# Shaping an antibody against a DUF2188 protein

The target, a DUF2188 domain-containing protein from Catellatospora: MQRTVYRVMPAGQKWELREGERVVASHDRKEDLVNQARQTARDSKPSQLVIHDGEGRVEDESTYQDDPFPPAG

The starting antibody Fv: VH: QVQLQESGPGLVKPSETLSLTCTVSGGSISRNSRTWIRQPPGKGLEWIGYITKNGNPHYNPSLKSRVTISVDTSKSQFSLKLSSVTAADTAVYYCATDSGSTVTGGLVFKVWGHGTTVTVSS VL: DIQMTQSPSSVSASVGDRVTITCRASQGVDNVLAWYQQKPGKAPKLLIYAASKLASGVPSRFSGSGSGTDFTLTISSLQPEDFATYYCQQGYILPYTFGQGTKVEIK

Predicted complex (target, then binder):
Amino acid sequence: MQRTVYRVMPAGQKWELREGERVVASHDRKEDLVNQARQTARDSKPSQLVIHDGEGRVEDESTYQDDPFPPAG
Amino acid sequence: QVQLQESGPGLVKPSETLSLTCTVSGGSISRNSRTWIRQPPGKGLEWIGYITKNGNPHYNPSLKSRVTISVDTSKSQFSLKLSSVTAADTAVYYCATDSGSTVTGGLVFKVWGHGTTVTVSS
Amino acid sequence: DIQMTQSPSSVSASVGDRVTITCRASQGVDNVLAWYQQKPGKAPKLLIYAASKLASGVPSRFSGSGSGTDFTLTISSLQPEDFATYYCQQGYILPYTFGQGTKVEIK
Repeated sequence: MQRTVYRVMPAGQKWELREGERVVASHDRKEDLVNQARQTARDSKPSQLVIHDGEGRVEDESTYQDDPFPPAG
Repeated sequence: QVQLQESGPGLVKPSETLSLTCTVSGGSISRNSRTWIRQPPGKGLEWIGYITKNGNPHYNPSLKSRVTISVDTSKSQFSLKLSSVTAADTAVYYCATDSGSTVTGGLVFKVWGHGTTVTVSS
Repeated sequence: DIQMTQSPSSVSASVGDRVTITCRASQGVDNVLAWYQQKPGKAPKLLIYAASKLASGVPSRFSGSGSGTDFTLTISSLQPEDFATYYCQQGYILPYTFGQGTKVEIK
């Protein structure tokens, strides 16, 4: 099952949300970009979001997938 | 100059829980994510899972219901528990940390422990 | 899961030979591809990351290329210490996976 992969990465004085090599969004503040990135990843399920620290190391990772047993409504 | 060392019992009986510890020295356990990888005799490498800097675990789906990775920062250790083992779980077990230094970054294992052999046998 | 397939499974070569190993991913992994060297009884050692970047302390006779699904590790002039098993690894899509390995042995 192929997932869309998003990365939040440092880019000079800013932060970028990337899908592969493509820059989807940027923000000055990491927290603001992370909030947008989580929403973007939820809207593109199945997906994977990797958050990097300022040195490029993996800080956190989340996967987003439809609930196999969704409740009615 | 981070160094990793695996420890734990080398022999585990079928149906029991394999339990291993990785001790981190020469650097902070919290700087990198923490990974377990195994290699059955004469075979290739299999990623077991990892726990991120922020404490979120991700496991290989082939093992997910049987695997727990945890961290004890006060002891500079992280651990692997694999429940309900069979002969198929016989392998050399490695702990590793990611480098994460590239711009296009992904999980890459720069520092490895020496490996510890675990045999599952009656 | 992304299957990583290496070719050949083994290669018999002499010191000084140019050796080429390929790795094919069943789905695109961008450039998030690493190569490792493993000698018997030892842990793997990182050689190449990001498909083409040489890890610190690795001799320049090692090089990597490729992106997407097709990747190559090249040893330009094989040395005695290069007889080992080589693995590719993708770090792009969970679960992270390794190739089955390529053994380079003395001809």

Antibody residues carry the prefix H: for the heavy chain or L: for the light chain, and residues without a prefix belong to the target. Numbering runs sequentially along each chain.

The site consists of strands and neighboring loops. The heavy chain mainly faces an acidic stretch that includes Asp53, Glu55, Glu59, Asp60 and Glu61, interrupted by Arg57. The light chain meets Gln2, Val5, Gln48 and Glu61, and lies near Glu21.

All structures and binding effects here are computed, so experiments might show something different. Each step makes one or more swaps in the template, meaning the best design so far, and is judged against it.

## The rim near Arg57 and Gln2

Q: Step 1 is H:R31K + H:S101A + H:L107H. In CDR-H1, H:Arg31 forms a salt bridge with Glu55 and rests against the like-charged Arg57. In CDR-H3, H:Ser101 grazes Glu55 and Gly56, and H:Leu107 grazes Val58. Is this variant predicted to be the better binder?

A: No, it is predicted to be comparable, and the template stays. H:Lys31 has no lasting contact, H:Ala101 just reaches Arg57, and H:His107 settles against Val58. H:Asn54 also loses its backbone hydrogen bond with Glu59. Gains and losses may cancel, or each may simply be small.

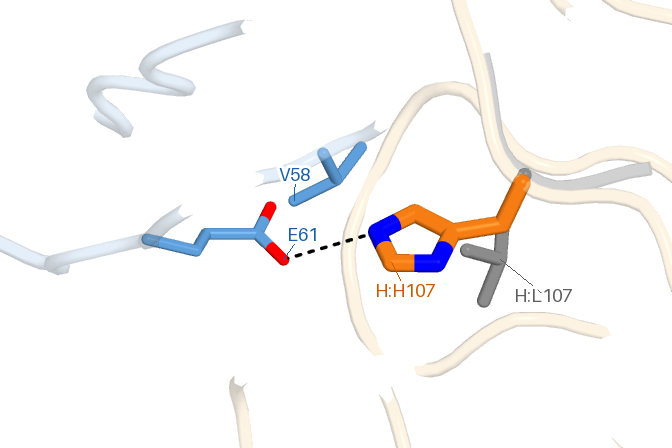
The H:L107H swap near Val58 and Glu61, with the old side chain in gray, the new one in orange and target residues in blue. Only one of the repeated predictions is pictured each time, with dashes for its possible hydrogen bonds; a bond that most other predictions lack is treated as absent in the text.

Q: Step 2 is L:Q27V, in CDR-L1, where L:Gln27 lies against Gln2. If this swap were made, would binding suffer?

A: No, predicted binding holds steady, and the swap is not kept. L:Val27 still meets Gln2, which suggests that this contact does not need an amide side chain.

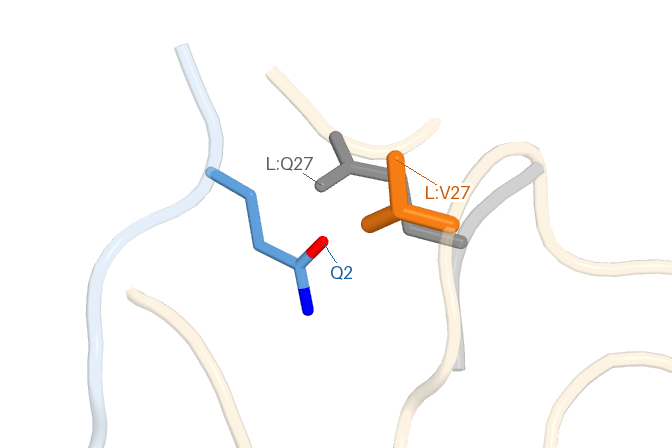
The L:Q27V swap beside Gln2.

Q: Step 3 is H:N32S, in CDR-H1, where H:Asn32 only brushes Arg57. Suppose the budget covers only variants that improve binding. Does this one qualify?

A: It doesn't; predicted binding is flat, so the template is unchanged. The shorter H:Ser32 makes no consistent contact, while elsewhere L:Gln27 gains a hydrogen bond to Gln2. The asparagine's faint contact probably contributes little.

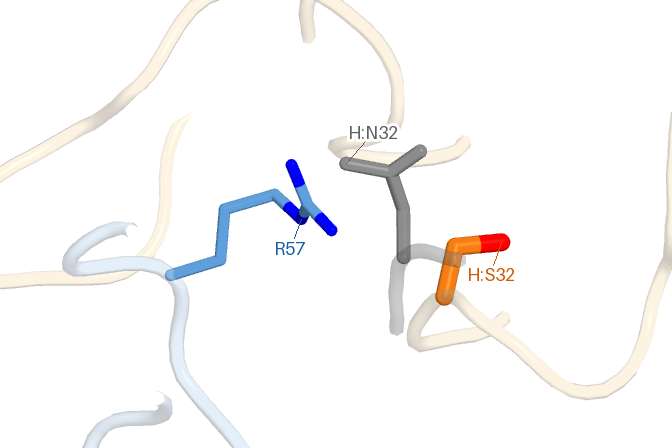
The H:N32S swap near Arg57.

## Around Glu61

Q: Step 4 is L:L94A, in CDR-L3. L:Leu94 presses against Gln48 and Glu61, and its backbone hydrogen-bonds to Gln48. Is the variant expected to bind less or more tightly than the template?

A: More tightly, by prediction, and it becomes the template. The backbone of L:Ala94 hydrogen-bonds to both Gln48 and Glu61. Its neighbors adjust too: L:Ile93 now meets Gln48, while L:Tyr92 lies against Arg7 and moves its backbone hydrogen bond there from Gln48. The bulky leucine probably props the loop away from the strands, whereas a methyl group lets it seat closely.

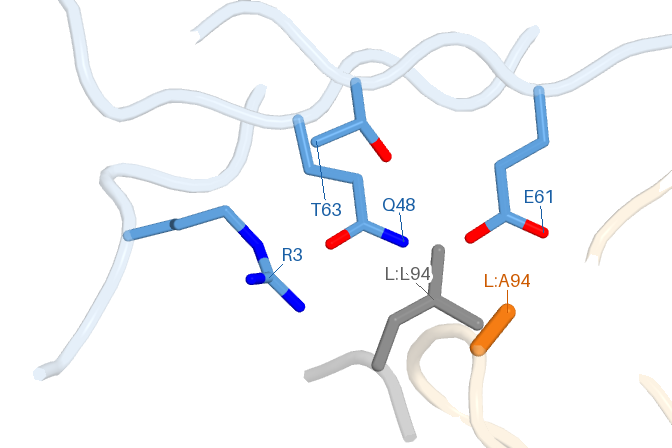
The L:L94A swap with Arg3, Gln48, Glu61 and Thr63.

Q: Step 5 is H:Y50L, in CDR-H2, where H:Tyr50 hydrogen-bonds to Glu61. Is this variant predicted to be the better binder?

A: No, it is predicted to be far worse and is dropped. H:Leu50 makes no stable contact, and a new one between H:Leu107 and Val58 does not compensate. A carboxylate in an interface needs hydrogen-bond donors to replace the water it sheds. Leucine's side chain offers Glu61 none, which is the likely cause, though losing the ring may also matter.

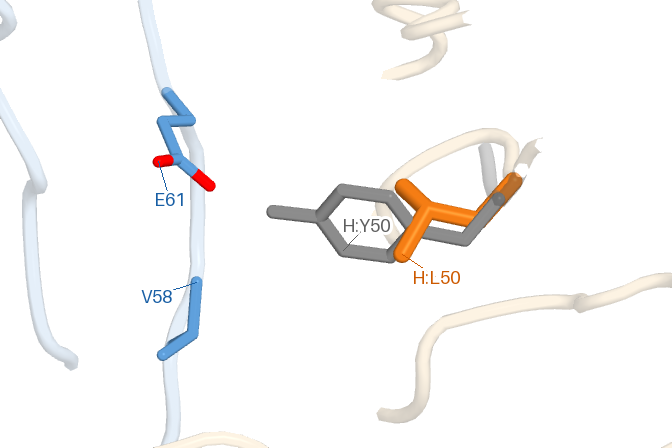
The H:Y50L swap near Val58 and Glu61.

## The light chain over the N-terminal region

Q: Step 6 is L:D30K, in CDR-L1, where L:Asp30 sits close to the like-charged Glu21. If this swap were made, would binding suffer?

A: Yes, predicted binding suffers greatly, and the aspartate stays. L:Lys30 lies along Glu21 and hydrogen-bonds to the backbone of Gly20, and H:Leu107 gains contact with Val58. These favorable-looking contacts do not explain the loss. One possibility is that the site's basic residues, Arg7 and Arg18, make a positive charge unwelcome despite Glu21.

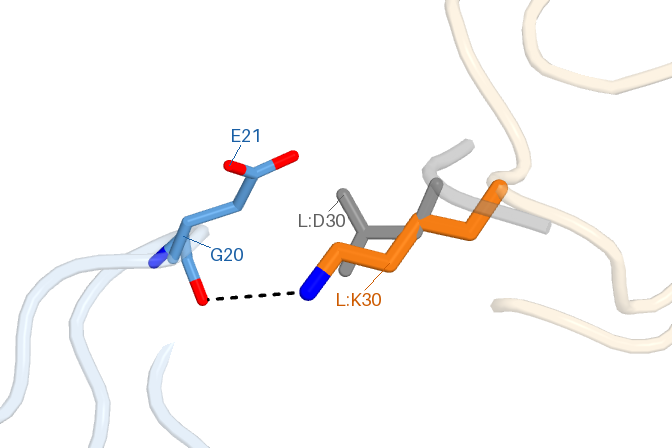
The L:D30K swap beside Gly20 and Glu21.

Q: Step 7 is L:Y92F, in CDR-L3. L:Tyr92 rests on Val5 and Arg7, and its backbone hydrogen-bonds to Arg7. If only improved binders earn a place in the budget, does this one qualify?

A: It doesn't; predicted binding goes down, and the template keeps its tyrosine. L:Phe92 preserves the same contacts, so they leave the drop unexplained. The missing hydroxyl may suit the polar surroundings better than a bare ring edge does.

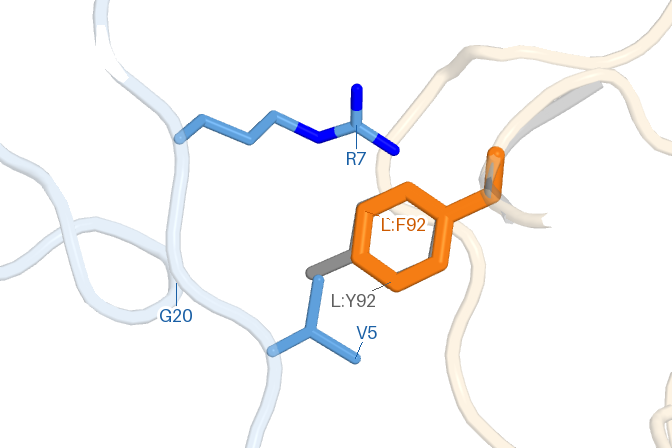
The L:Y92F swap with Val5, Arg7 and Gly20.

Q: Step 8 is L:Q27S, again at the CDR-L1 glutamine that lies against Gln2. Is the variant expected to bind less or more tightly than the template?

A: Less tightly, in the prediction, so it is set aside. L:Ser27 loses touch with Gln2. Since valine keeps that contact and is tolerated, the position seems to need enough bulk to reach Gln2, whether polar or not.

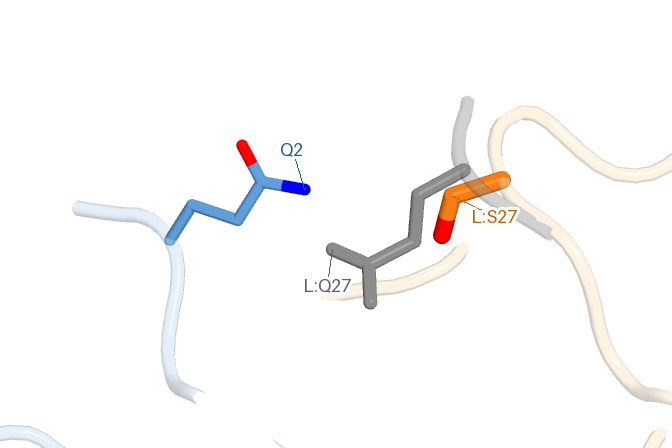
The L:Q27S swap near Gln2.

Q: Step 9 is L:V32F, in CDR-L1, where L:Val32 has no lasting contact with the target. Is this variant predicted to be the better binder?

A: Yes, it is predicted to be far better and becomes the template. L:Phe32 reaches Arg7 and Met9. The ring probably fills space that valine leaves empty, and aromatic faces pair well with arginine's flat, charged tip. The gain comes even though H:Arg31 loses its salt bridge with Glu55.

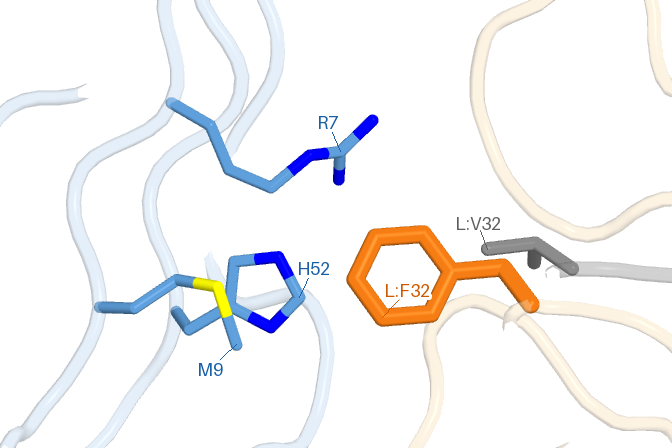
The L:V32F swap with Arg7, Met9 and His52.

Q: Step 10 is L:F32Y, which adds a hydroxyl to the ring resting on Arg7 and Met9. If this swap were made, would binding suffer?

A: No, modelled binding holds steady, and phenylalanine remains in the template. L:Tyr32 keeps the Arg7 contact but gives up Met9. This suggests that a ring against Arg7 is what counts.

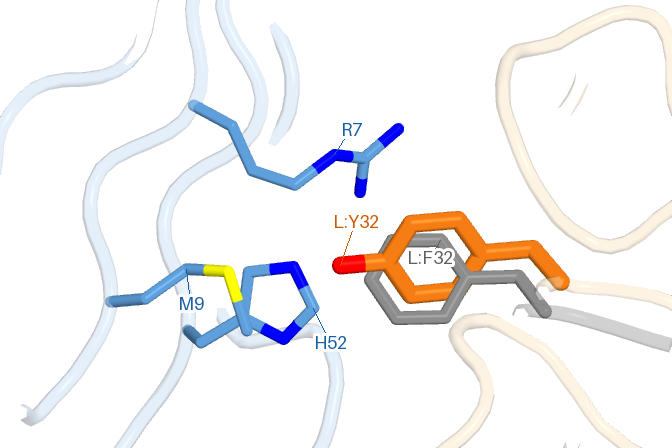
The L:F32Y swap with Arg7, Met9 and His52.

## The acidic stretch and its surroundings

Q: Step 11 is H:K53R + L:D30E + L:G91A. In CDR-H2, H:Lys53 forms a salt bridge with Asp53, leans on Glu59 and shares a backbone hydrogen bond with it. L:Asp30, still near Glu21, has a salt bridge with Arg18 in this template. L:Gly91, in CDR-L3, has no regular partner. On a budget reserved for improvements, does this variant qualify?

A: It qualifies; predicted binding goes up, and all three swaps enter the template. H:Arg53 keeps the lysine's interactions and fits more closely against Asp53, although it comes near the like-charged Arg57. L:Glu30 keeps the bridge to Arg18 and touches Glu21, while L:Ala91 brushes Arg7. Slightly larger side chains may fill the interface better while preserving its charge pairs, but no single swap can be given the credit.

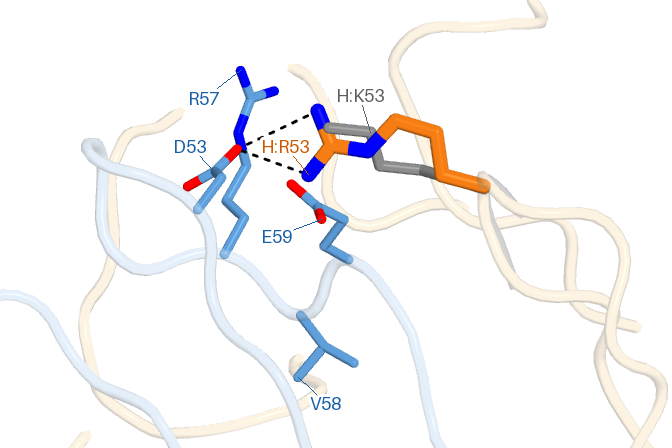
The H:K53R swap with Asp53, Arg57, Val58 and Glu59.

Q: Step 12 is H:T102L, in CDR-H3, where H:Thr102 just skims Glu55. Is the variant expected to bind less or more tightly than the template?

A: About equally, as computed, so it is not carried forward. H:Leu102 only skims Glu55 and Gly56, and H:Arg31 regains its salt bridge with Glu55. This polar loop probably offers leucine little surface to bury.

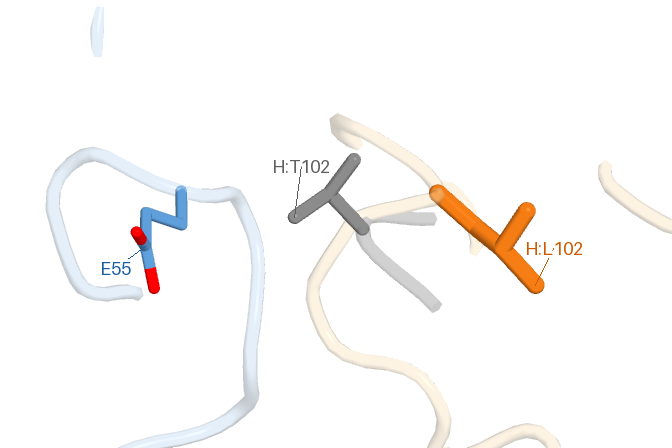
The H:T102L swap near Glu55.

Q: Step 13 is H:S99Y, also in CDR-H3, where H:Ser99 makes glancing contact with Arg57. Is this variant predicted to be the better binder?

A: No, it is predicted to be comparable, and the template stands. H:Tyr99 finds no stable partner on the target. A larger ring seems to add nothing where it has no surface to cover.

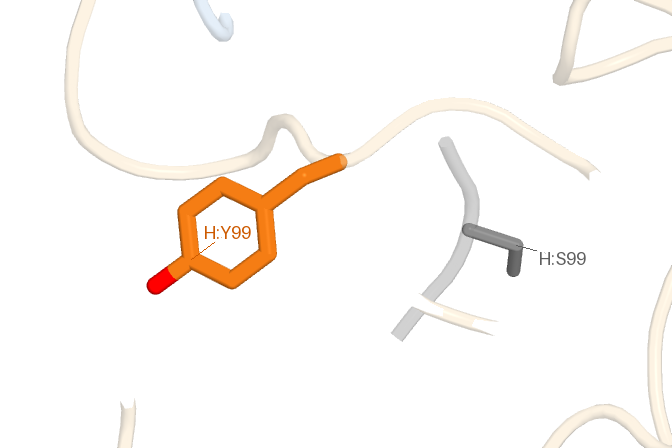
The H:S99Y swap, with the old binder laid onto the new pose and no target residue close enough to draw.

Q: Step 14 is H:T52D + H:R53L + H:G106E. In CDR-H2, H:Thr52 touches and hydrogen-bonds to Asp60. H:Arg53, near Arg57, lies against Asp53 and Glu59, with a salt bridge to the former and a backbone hydrogen bond to the latter. In CDR-H3, H:Gly106 grazes His52 and Val58. If these swaps were made, would binding suffer?

A: Yes, predicted binding falls sharply, and none is kept. H:Asp52 touches Glu59 and puts a negative charge beside Asp60 in place of the hydrogen bond. H:Leu53 meets Arg57 and Glu59 but loses the salt bridge and backbone bond, and H:Glu106 has no firm contact. H:Asn54 also lets go of Asp60, and H:His58 loses its hydrogen bond to the Glu61 backbone. The return of the bridge between H:Arg31 and Glu55 does not make up for this.

Adding two acids and removing a base opposite an acidic surface probably disrupts the CDR-H2 network, though each swap's share is unknown.

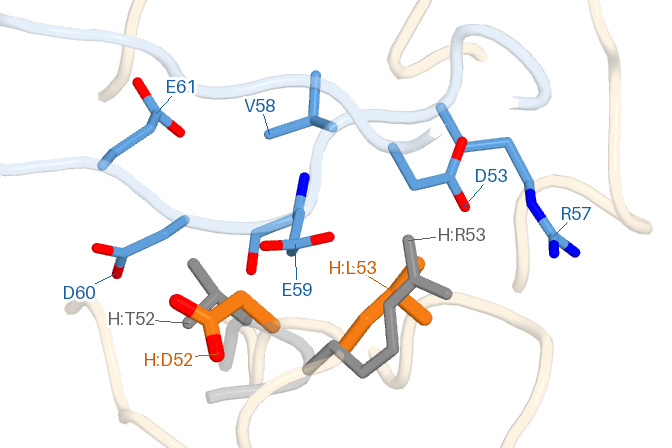
The H:T52D + H:R53L swaps with Asp53, Arg57, Val58, Glu59, Asp60 and Glu61.

## Beside Val5 and Gln48

Q: Step 15 is L:I93V, in CDR-L3, where L:Ile93 sits against Val5 and Gln48. If the budget allows only improved binders, does this one qualify?

A: It doesn't; predicted binding is flat, and isoleucine stays. L:Val93 retains both partners, so the extra carbon appears dispensable. Elsewhere, H:Arg31 regains its bridge to Glu55, while L:Glu30 loses its bridge to Arg18.

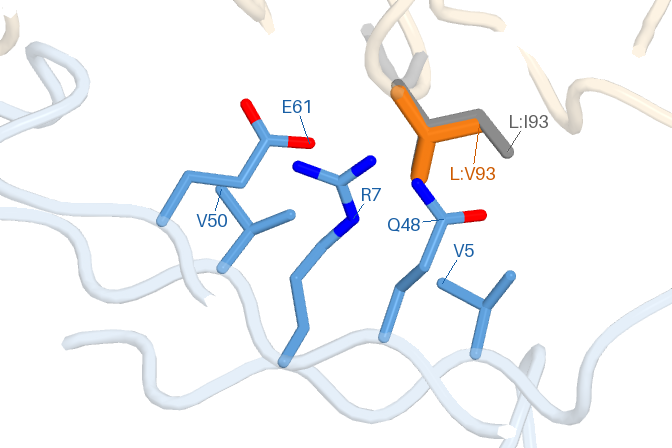
The L:I93V swap with Val5, Arg7, Gln48, Val50 and Glu61.

## The interface as a whole

The best design overall is the template from step 11: VH: QVQLQESGPGLVKPSETLSLTCTVSGGSISRNSRTWIRQPPGKGLEWIGYITRNGNPHYNPSLKSRVTISVDTSKSQFSLKLSSVTAADTAVYYCATDSGSTVTGGLVFKVWGHGTTVTVSS VL: DIQMTQSPSSVSASVGDRVTITCRASQGVENFLAWYQQKPGKAPKLLIYAASKLASGVPSRFSGSGSGTDFTLTISSLQPEDFATYYCQQAYIAPYTFGQGTKVEIK

It carries H:K53R + L:D30E + L:V32F + L:G91A + L:L94A. It is predicted to bind far better than the starting antibody, and its interface is modelled with confidence.

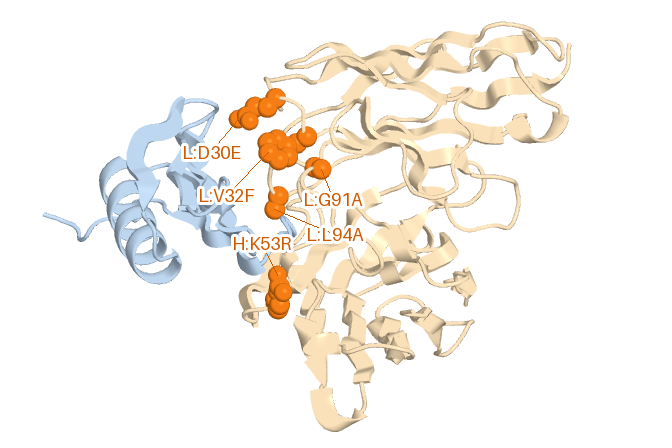
The final complex, with the target in pale blue, the antibody in pale orange and side chains that differ from the start as orange spheres.

Along the acidic stretch, the predictions favor hydrogen-bond donors and a positive charge. H:Arg53 pairs with Asp53, while H:Thr52, H:Asn54 and H:Asn56 bond to Asp60. Glu61 is held by H:Tyr50, H:His58, L:Tyr96 and the backbone of L:Ala94. Avoid leucine in place of H:Tyr50, and avoid combining added acids with loss of the basic residue on this face.

On the light-chain side, the predictions favor an aromatic ring at L:32 against Arg7, either phenylalanine or tyrosine, and a small residue at L:94. They prefer tyrosine over phenylalanine at L:92 and an acid at L:30, near Arg18. Isoleucine or valine serves at L:93, and glutamine or valine at L:27. The swaps tried in CDR-H1 and at H:99, H:101, H:102 and H:107 bring no predicted gain, so attention is better spent on preserving the CDR-H2 network and the fit of the light chain, where lysine at L:30, serine at L:27 and leucine at L:94 are best avoided.